The target is a DUF551 domain-containing protein.

Target sequence: MDWIKCSDKLPENDERFTNRKAIDVLVTTKYKRVRKVQRIYDKYSGMWHWSGKANLPIAWMYMPEPYKGD

Starting nanobody, numbered sequentially along the chain: EVQLLESGGGLVQAGDSLRLSCAASGRTSSLGIMGWFRQAPGKEREFVAAISRSGKYTYYADSVKGRFTISRDNAKNTVYLQMNSLKPEDTAIYYCAAIEIEYGGFIKGEGAYAYWGQGTQVTVSS

Predicted structure:
Amino acid sequence: MDWIKCSDKLPENDERFTNRKAIDVLVTTKYKRVRKVQRIYDKYSGMWHWSGKANLPIAWMYMPEPYKGD
Amino acid sequence: EVQLLESGGGLVQAGDSLRLSCAASGRTSSLGIMGWFRQAPGKEREFVAAISRSGKYTYYADSVKGRFTISRDNAKNTVYLQMNSLKPEDTAIYYCAAIEIEYGGFIKGEGAYAYWGQGTQVTVSS
């Protein structure tokens, strides 16, 4: 499992997401729950943030590839 | 609240080395990336170097690669910038800055940094 600590790198600084304004990732929250959330650019503040109530993400990972079977 | 305090600036000759320190205090658990920017007289503030909290990721401006090294000591909540082979063009006020984990942005952009120190002057004479 390739979790990336938010304290080390946030999704907007990852090469896979160049020129994105909204980035879908999985997060682990400080309460040890896994959720799909967005990392979002807010043009009014000029800062990035987590979507909704993500409950304080501490790590993130790339979305897994879809299941390929039928 | 987080406070950042730079030290280690001074007047040196071209070719000399200096080490800058940035001590963080307050609610440091919310910090991730920490780094250095500099502002020469009459110029815009520019990115110099940054380091992730674990030290796993380091970033440098092209103009300082190979001469400057960023490091950190998390037991002391301190980030260091070792500046070797200094040139007159390195003369600037050097600012420490920190990214808060919940809000952020592009590492080389000053808009990503929520906290800033007061700066320390580095002057390199020929």

All structures and binding effects described here are computed, and only experiment could confirm them.

## Mutant 1

Ser52Tyr in CDR2 replaces a serine that hydrogen-bonds to target Asp8 and rests against it. In CDR3, Gly105Val and Ile107Ser alter residues whose backbones hydrogen-bond to target Asn13, and for Gly105 also to Glu12. The mutant is predicted to bind more weakly than the starting design, which remains the parent. No reliable pose emerges, but tyrosine may be too large for the serine's place.

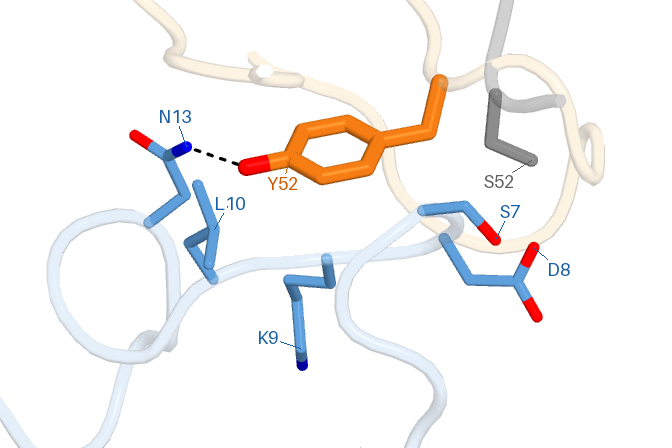
Ser52Tyr near target Ser7, Asp8 and Lys9, with the old side chain gray, the new one orange and target residues blue. Only one of the repeated predictions is pictured each time, with dashes for its possible hydrogen bonds; the text follows the consensus of the predictions, so the two can differ.

## Mutant 2

Gly32Phe and Gly111Ala change glycines that graze target Ser7 and Met47, respectively. Arg53Glu alters a residue with backbone bonds to target Ser7 and Asp8, and Gly105Asp again changes the partner of Glu12 and Asn13. The calculation disfavors the set. Its placement is uncertain, though the new carboxylates could be repelled by target Asp8 and Glu12.

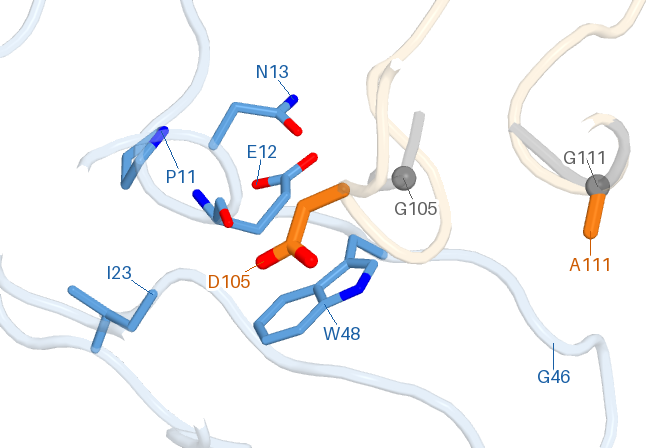
Gly105Asp and Gly111Ala, overlaid on the parent's pose, with target Glu12, Asn13 and Trp48.

## Mutant 3

Ile101Leu, Glu102Met, Tyr103Gln and Ile107Leu all lie in CDR3. Ile101 lies against target Cys6 and Ser7, the Glu102 backbone bonds to Arg39, Tyr103 leans on Met47 and His49, and Ile107 engages Asn13. Together the mutations are predicted to stabilize the complex, and this mutant becomes the parent.

The pose shifts. Met102 now covers target Cys6 and Ser7, Leu101 retains Ser7, Gln103 only brushes Leu10, and Leu107 preserves the packing and backbone bond at Asn13. Binder Arg53 loses its hold on Ser7, and binder Phe106 its packing on Glu12. Flexible, nonpolar methionine may suit the cysteine better than glutamate would, although no mutation is tested alone.

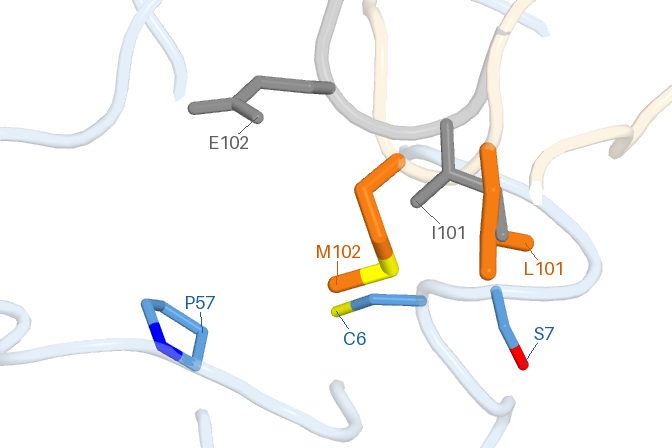
Glu102Met and Ile101Leu near target Cys6, Ser7 and Pro57, with the old binder overlaid on the new pose.

## Mutant 4

Met102Tyr replaces the side chain covering target Cys6 and Ser7, and Gln103Tyr the one brushing Leu10. Ser29Asp and Ala112Ser affect residues without lasting target contact. Predicted binding is worse, so the parent stands. The pose is unresolved, but adjacent aromatic rings may fit the shifted loop poorly.

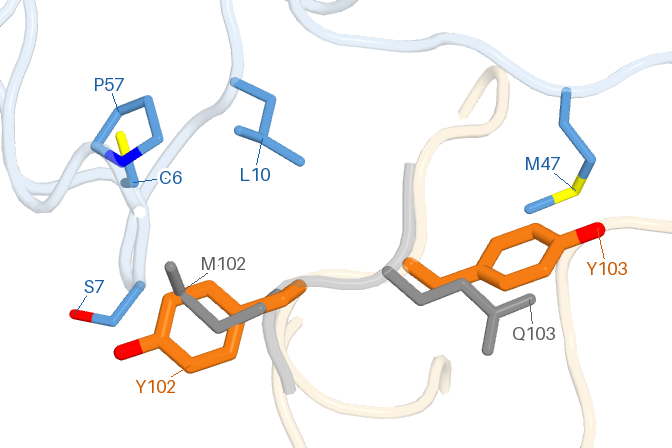
Met102Tyr and Gln103Tyr with target Cys6, Ser7, Leu10 and Met47.

## Mutant 5

Ile33Asp and Arg53Asn change residues at target Asp8, which Ile33 skims and Arg53 bonds through its backbone. Tyr59Phe and Gly104Leu change light contacts, the former with target Lys9 and Asn13, the latter with Leu10, Glu12 and Arg39. This combination is predicted to destabilize the complex greatly and is dropped. With no dependable pose, charge repulsion at Asp8 and crowding at binder position 104 are only possibilities.

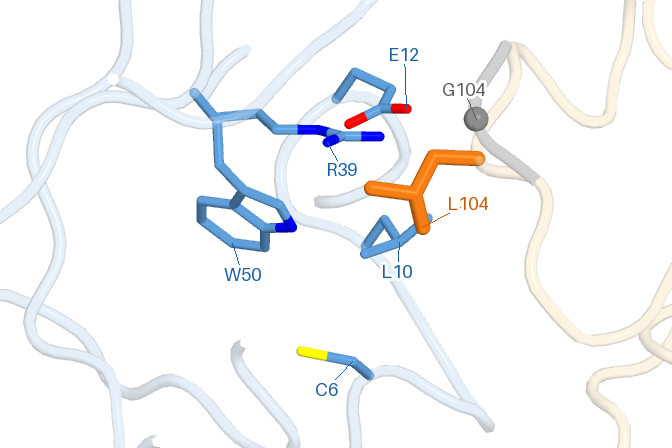
Gly104Leu, overlaid on the parent's pose, among target Leu10, Glu12 and Arg39.

## Mutant 6

Ile33Val shortens the residue skimming target Asp8, Leu101Pro replaces one resting on Ser7, and Gly104Arg adds a long side chain near Leu10, Glu12 and Arg39. The calculation strongly disfavors the mutant, which is set aside without a settled pose. Introducing proline and removing glycine both restrict the backbone, perhaps denying CDR3 the shape it needs.

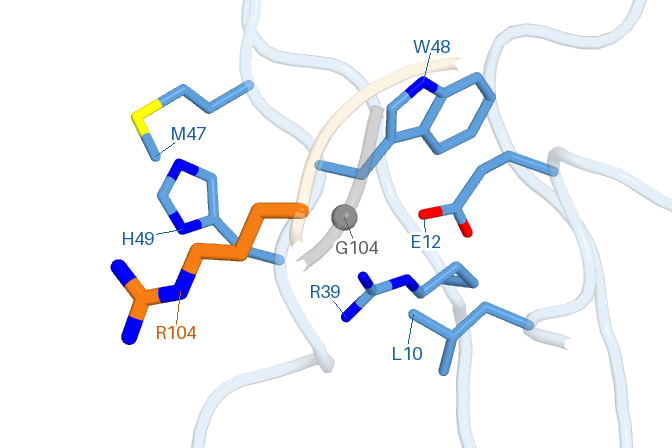
Gly104Arg with target Leu10, Glu12, Arg39 and Trp48.

## Mutant 7

Phe106Tyr adds a hydroxyl to the ring lying against target Trp48. Ile33Pro changes the light contact with Asp8, and Ala112Ile a residue with no steady partner. The mutant is predicted to bind much more tightly, and all three mutations pass into the new parent.

Tyr106 keeps the contact with target Trp48, also lies against Glu12, and hydrogen-bonds to Lys21. Combining aromatic packing with a polar anchor is a plausible source of the gain. Pro33 and Ile112 make no persistent target contact, but they could contribute through loop shape.

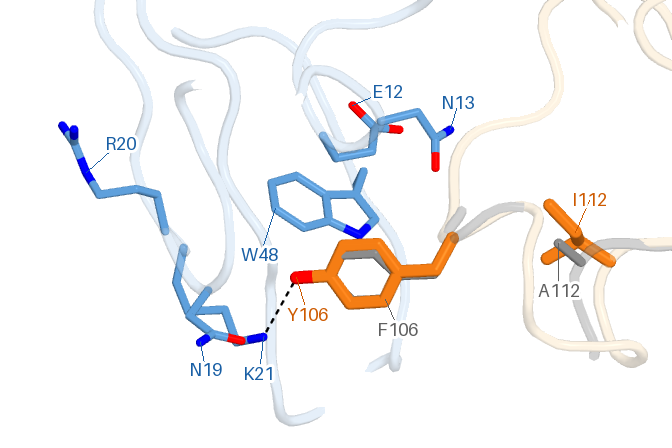
Phe106Tyr and Ala112Ile, with target Glu12, Lys21 and Trp48.

## Mutant 8

Tyr106Phe removes the hydroxyl that bonds to target Lys21. It comes with Met102Val at target Cys6 and Ser7, Gln103Tyr near Leu10, and Leu107Ser at Asn13. Much weaker binding is predicted, and the parent is kept. No pose can be trusted, but the smaller side chains probably give up packing as well as the lysine bond.

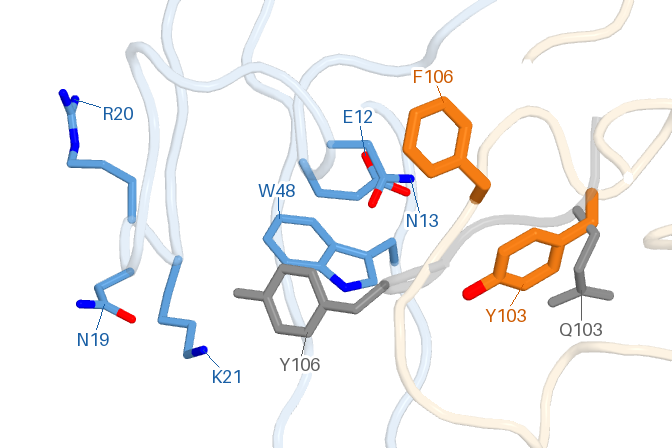
Tyr106Phe and Gln103Tyr, overlaid on the parent's pose, with target Glu12, Lys21 and Trp48.

## Mutant 9

Tyr57Ile replaces a ring spanning target Ile4, Asp8 and Lys9, and Tyr106Val the ring that meets Glu12, Lys21 and Trp48. Lys56Arg changes a marginal contact with Asp8. These mutations are predicted to destabilize the complex severely and are discarded. The pose is undetermined, though short, branched side chains are unlikely to cover what the flat rings did.

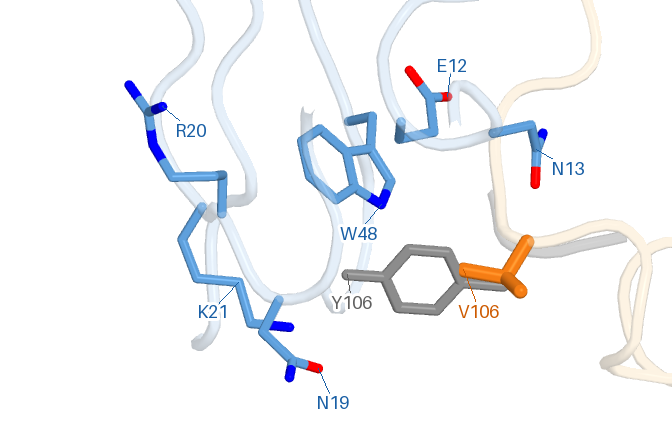
Tyr106Val, overlaid on the parent's pose, near target Glu12, Lys21 and Trp48.

## Mutant 10

Pro33Ala and Ile112Ser alter residues without steady target contact, Met102Tyr changes the partner of target Cys6 and Ser7, and Tyr106Phe that of Glu12, Lys21 and Trp48. The mutant is predicted to bind worse than the parent and is not retained.

Tyr102 still covers target Cys6 and Ser7, Phe106 still meets Glu12 and Trp48, and Ala33 and Ser112 remain unengaged. The evident loss is the Lys21 hydrogen bond, which supports a role for the hydroxyl without isolating it.

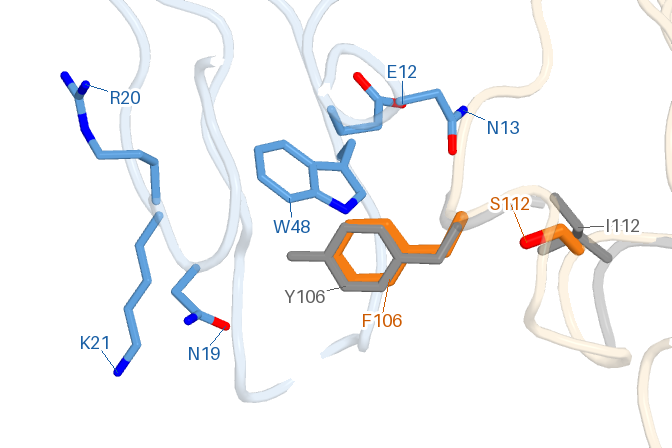
Tyr106Phe and Ile112Ser, with target Glu12, Lys21 and Trp48.

## Mutant 11

Ser52His and Ser54Lys replace the serines that hydrogen-bond to target Asp8. Met102Phe alters the contact with Cys6 and Ser7, and Gly105Ser the residue bonded to Glu12 and Asn13. The set is heavily disfavored by the calculation, leaving the parent unchanged. Although the pose is unclear, a positive charge may be a poor substitute for small hydroxyls placed close to the carboxylate.

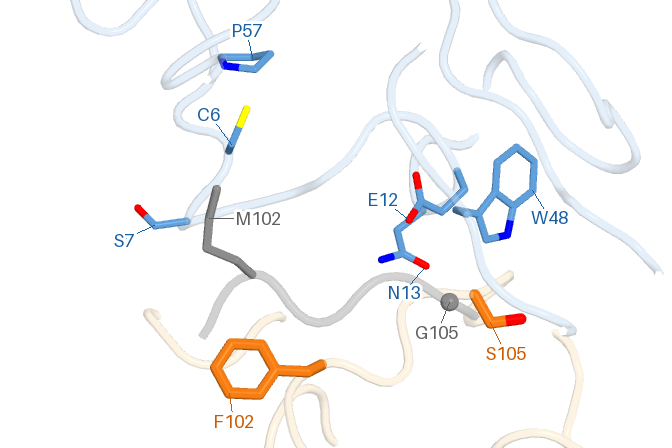
Gly105Ser and Met102Phe with target Cys6, Ser7, Glu12 and Asn13.

## Mutant 12

Lys56Arg, at the edge of target Asp8, joins Met102Val at Cys6 and Ser7 and Tyr106Phe at Glu12, Lys21 and Trp48. Predicted binding is far worse, and the parent stays.

Arg56 still only grazes target Asp8. Phe106 keeps its packing but lacks the Lys21 bond, and Val102 reaches Ser7 but no longer Cys6. The larger penalty than in mutant 10 may reflect valine's short reach, although the other mutations differ too.

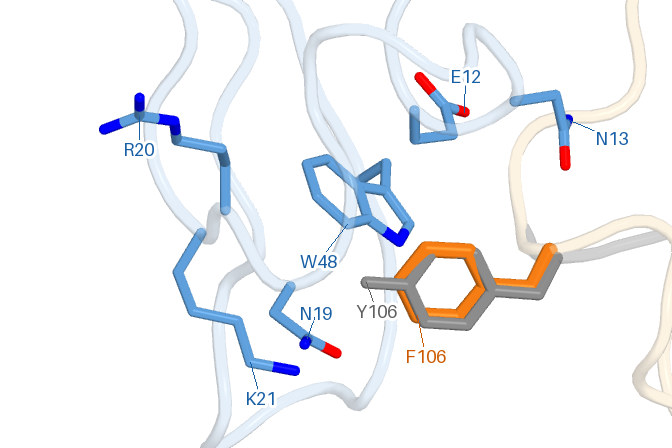
Tyr106Phe beside target Glu12, Lys21 and Trp48.

## Mutant 13

Ser52Lys replaces a hydrogen-bond partner of target Asp8, Tyr59His a faint contact with Lys9 and Asn13, and Tyr106Phe the partner of Lys21. The mutant is predicted to bind far more weakly and is not kept. It has no well-defined pose, but lysine may be too long for the serine's site, adding to the cost of the missing tyrosine hydroxyl.

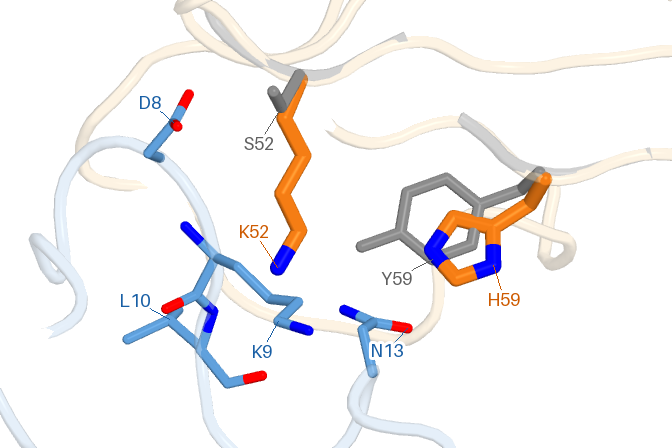
Ser52Lys and Tyr59His, overlaid on the parent's pose, near target Asp8, Lys9 and Asn13.

## Mutant 14

Ser54Arg changes a residue bonded to target Asp8. Gly105Asp, Tyr106Leu and Leu107Tyr rewrite the CDR3 stretch that holds target Glu12, Asn13, Lys21 and Trp48. Marked destabilization is predicted, so the parent remains. No convincing pose is found, perhaps because CDR2 and CDR3 are disturbed at once.

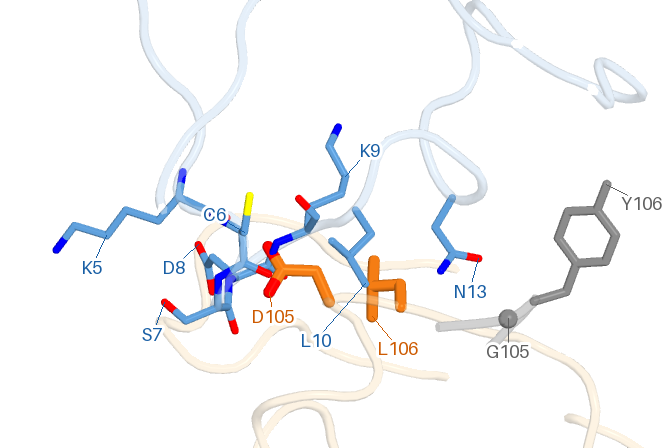
Gly105Asp and Tyr106Leu, overlaid on the parent's pose, with target Asp8, Leu10 and Asn13.

## Mutant 15

Ser54Val, Lys56Gln and Tyr57Arg all lie in CDR2, where Ser54 bonds to target Asp8, Lys56 skims it, and Tyr57 covers Ile4, Asp8 and Lys9. The calculation strongly disfavors them, and they are dropped. The pose is uncertain, but valine has no hydroxyl for Asp8, and arginine could be repelled by Lys9.

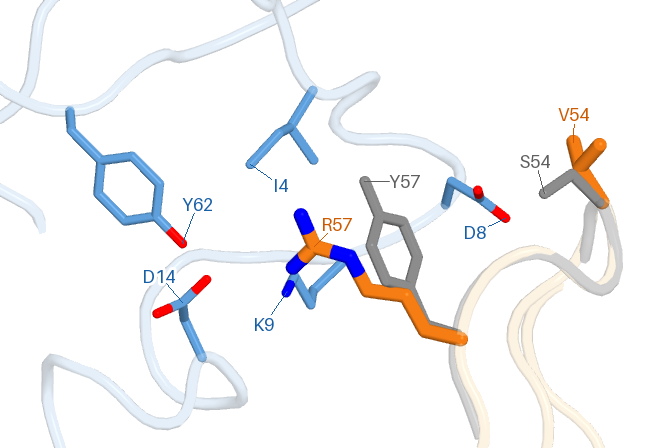
Tyr57Arg and Ser54Val, overlaid on the parent's pose, near target Ile4, Asp8 and Lys9.

## Mutant 16

Ser52Asn and Arg53Gln alter residues bonded to target Asp8, Tyr57Asn replaces the ring over Ile4, Asp8 and Lys9, and Leu107Ser shortens the side chain against Asn13. The mutant is predicted to bind much worse than the parent. Without a reliable pose the cause is open, though the smaller polar residues at 57 and 107 probably sacrifice packing.

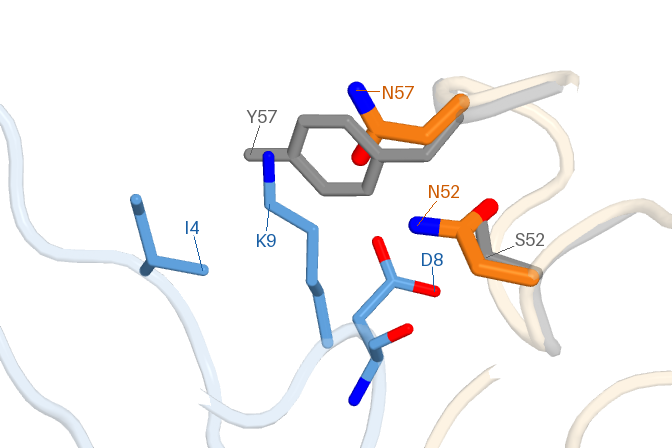
Tyr57Asn and Ser52Asn, overlaid on the parent's pose, with target Ile4, Asp8 and Lys9.

## What the predictions favor

The best design is mutant 7, which carries Ile33Pro, Ile101Leu, Glu102Met, Tyr103Gln, Phe106Tyr, Ile107Leu and Ala112Ile. It is predicted to bind far better than the starting design, with moderate confidence in the modelled interface.

Final sequence: EVQLLESGGGLVQAGDSLRLSCAASGRTSSLGPMGWFRQAPGKEREFVAAISRSGKYTYYADSVKGRFTISRDNAKNTVYLQMNSLKPEDTAIYYCAAIELMQGGYLKGEGIYAYWGQGTQVTVSS

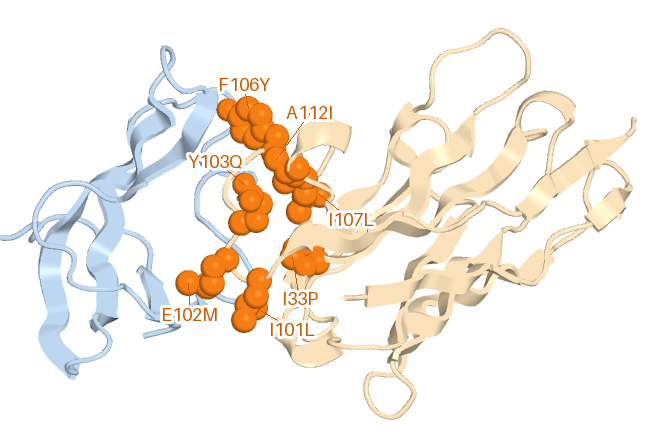
The final complex, with the target pale blue, the binder pale orange and side chains that differ from the start as orange spheres.

In CDR2, the predictions favor small hydroxyl side chains at binder positions 52 and 54 for target Asp8, supported by the backbone of Arg53 and by the Tyr57 ring across target Ile4, Asp8 and Lys9. In CDR3, they favor leucine at 101 against target Ser7 and a long nonpolar residue such as methionine at 102 to reach Cys6. The backbones of binder Gly105 and Leu107 hold target Asn13, with Gly105 also bonding to Glu12 and the leucine supplying packing. Tyrosine is preferred at 106, where it lies against target Glu12 and Trp48 and hydrogen-bonds to Lys21.

The calculations argue against enlarging binder Ser52 or Ser54, replacing Gly104, Gly105 or Tyr57, shrinking residue 102 or 107, and removing the Tyr106 hydroxyl. Because every mutant combines several mutations, these preferences are inferred from recurring patterns.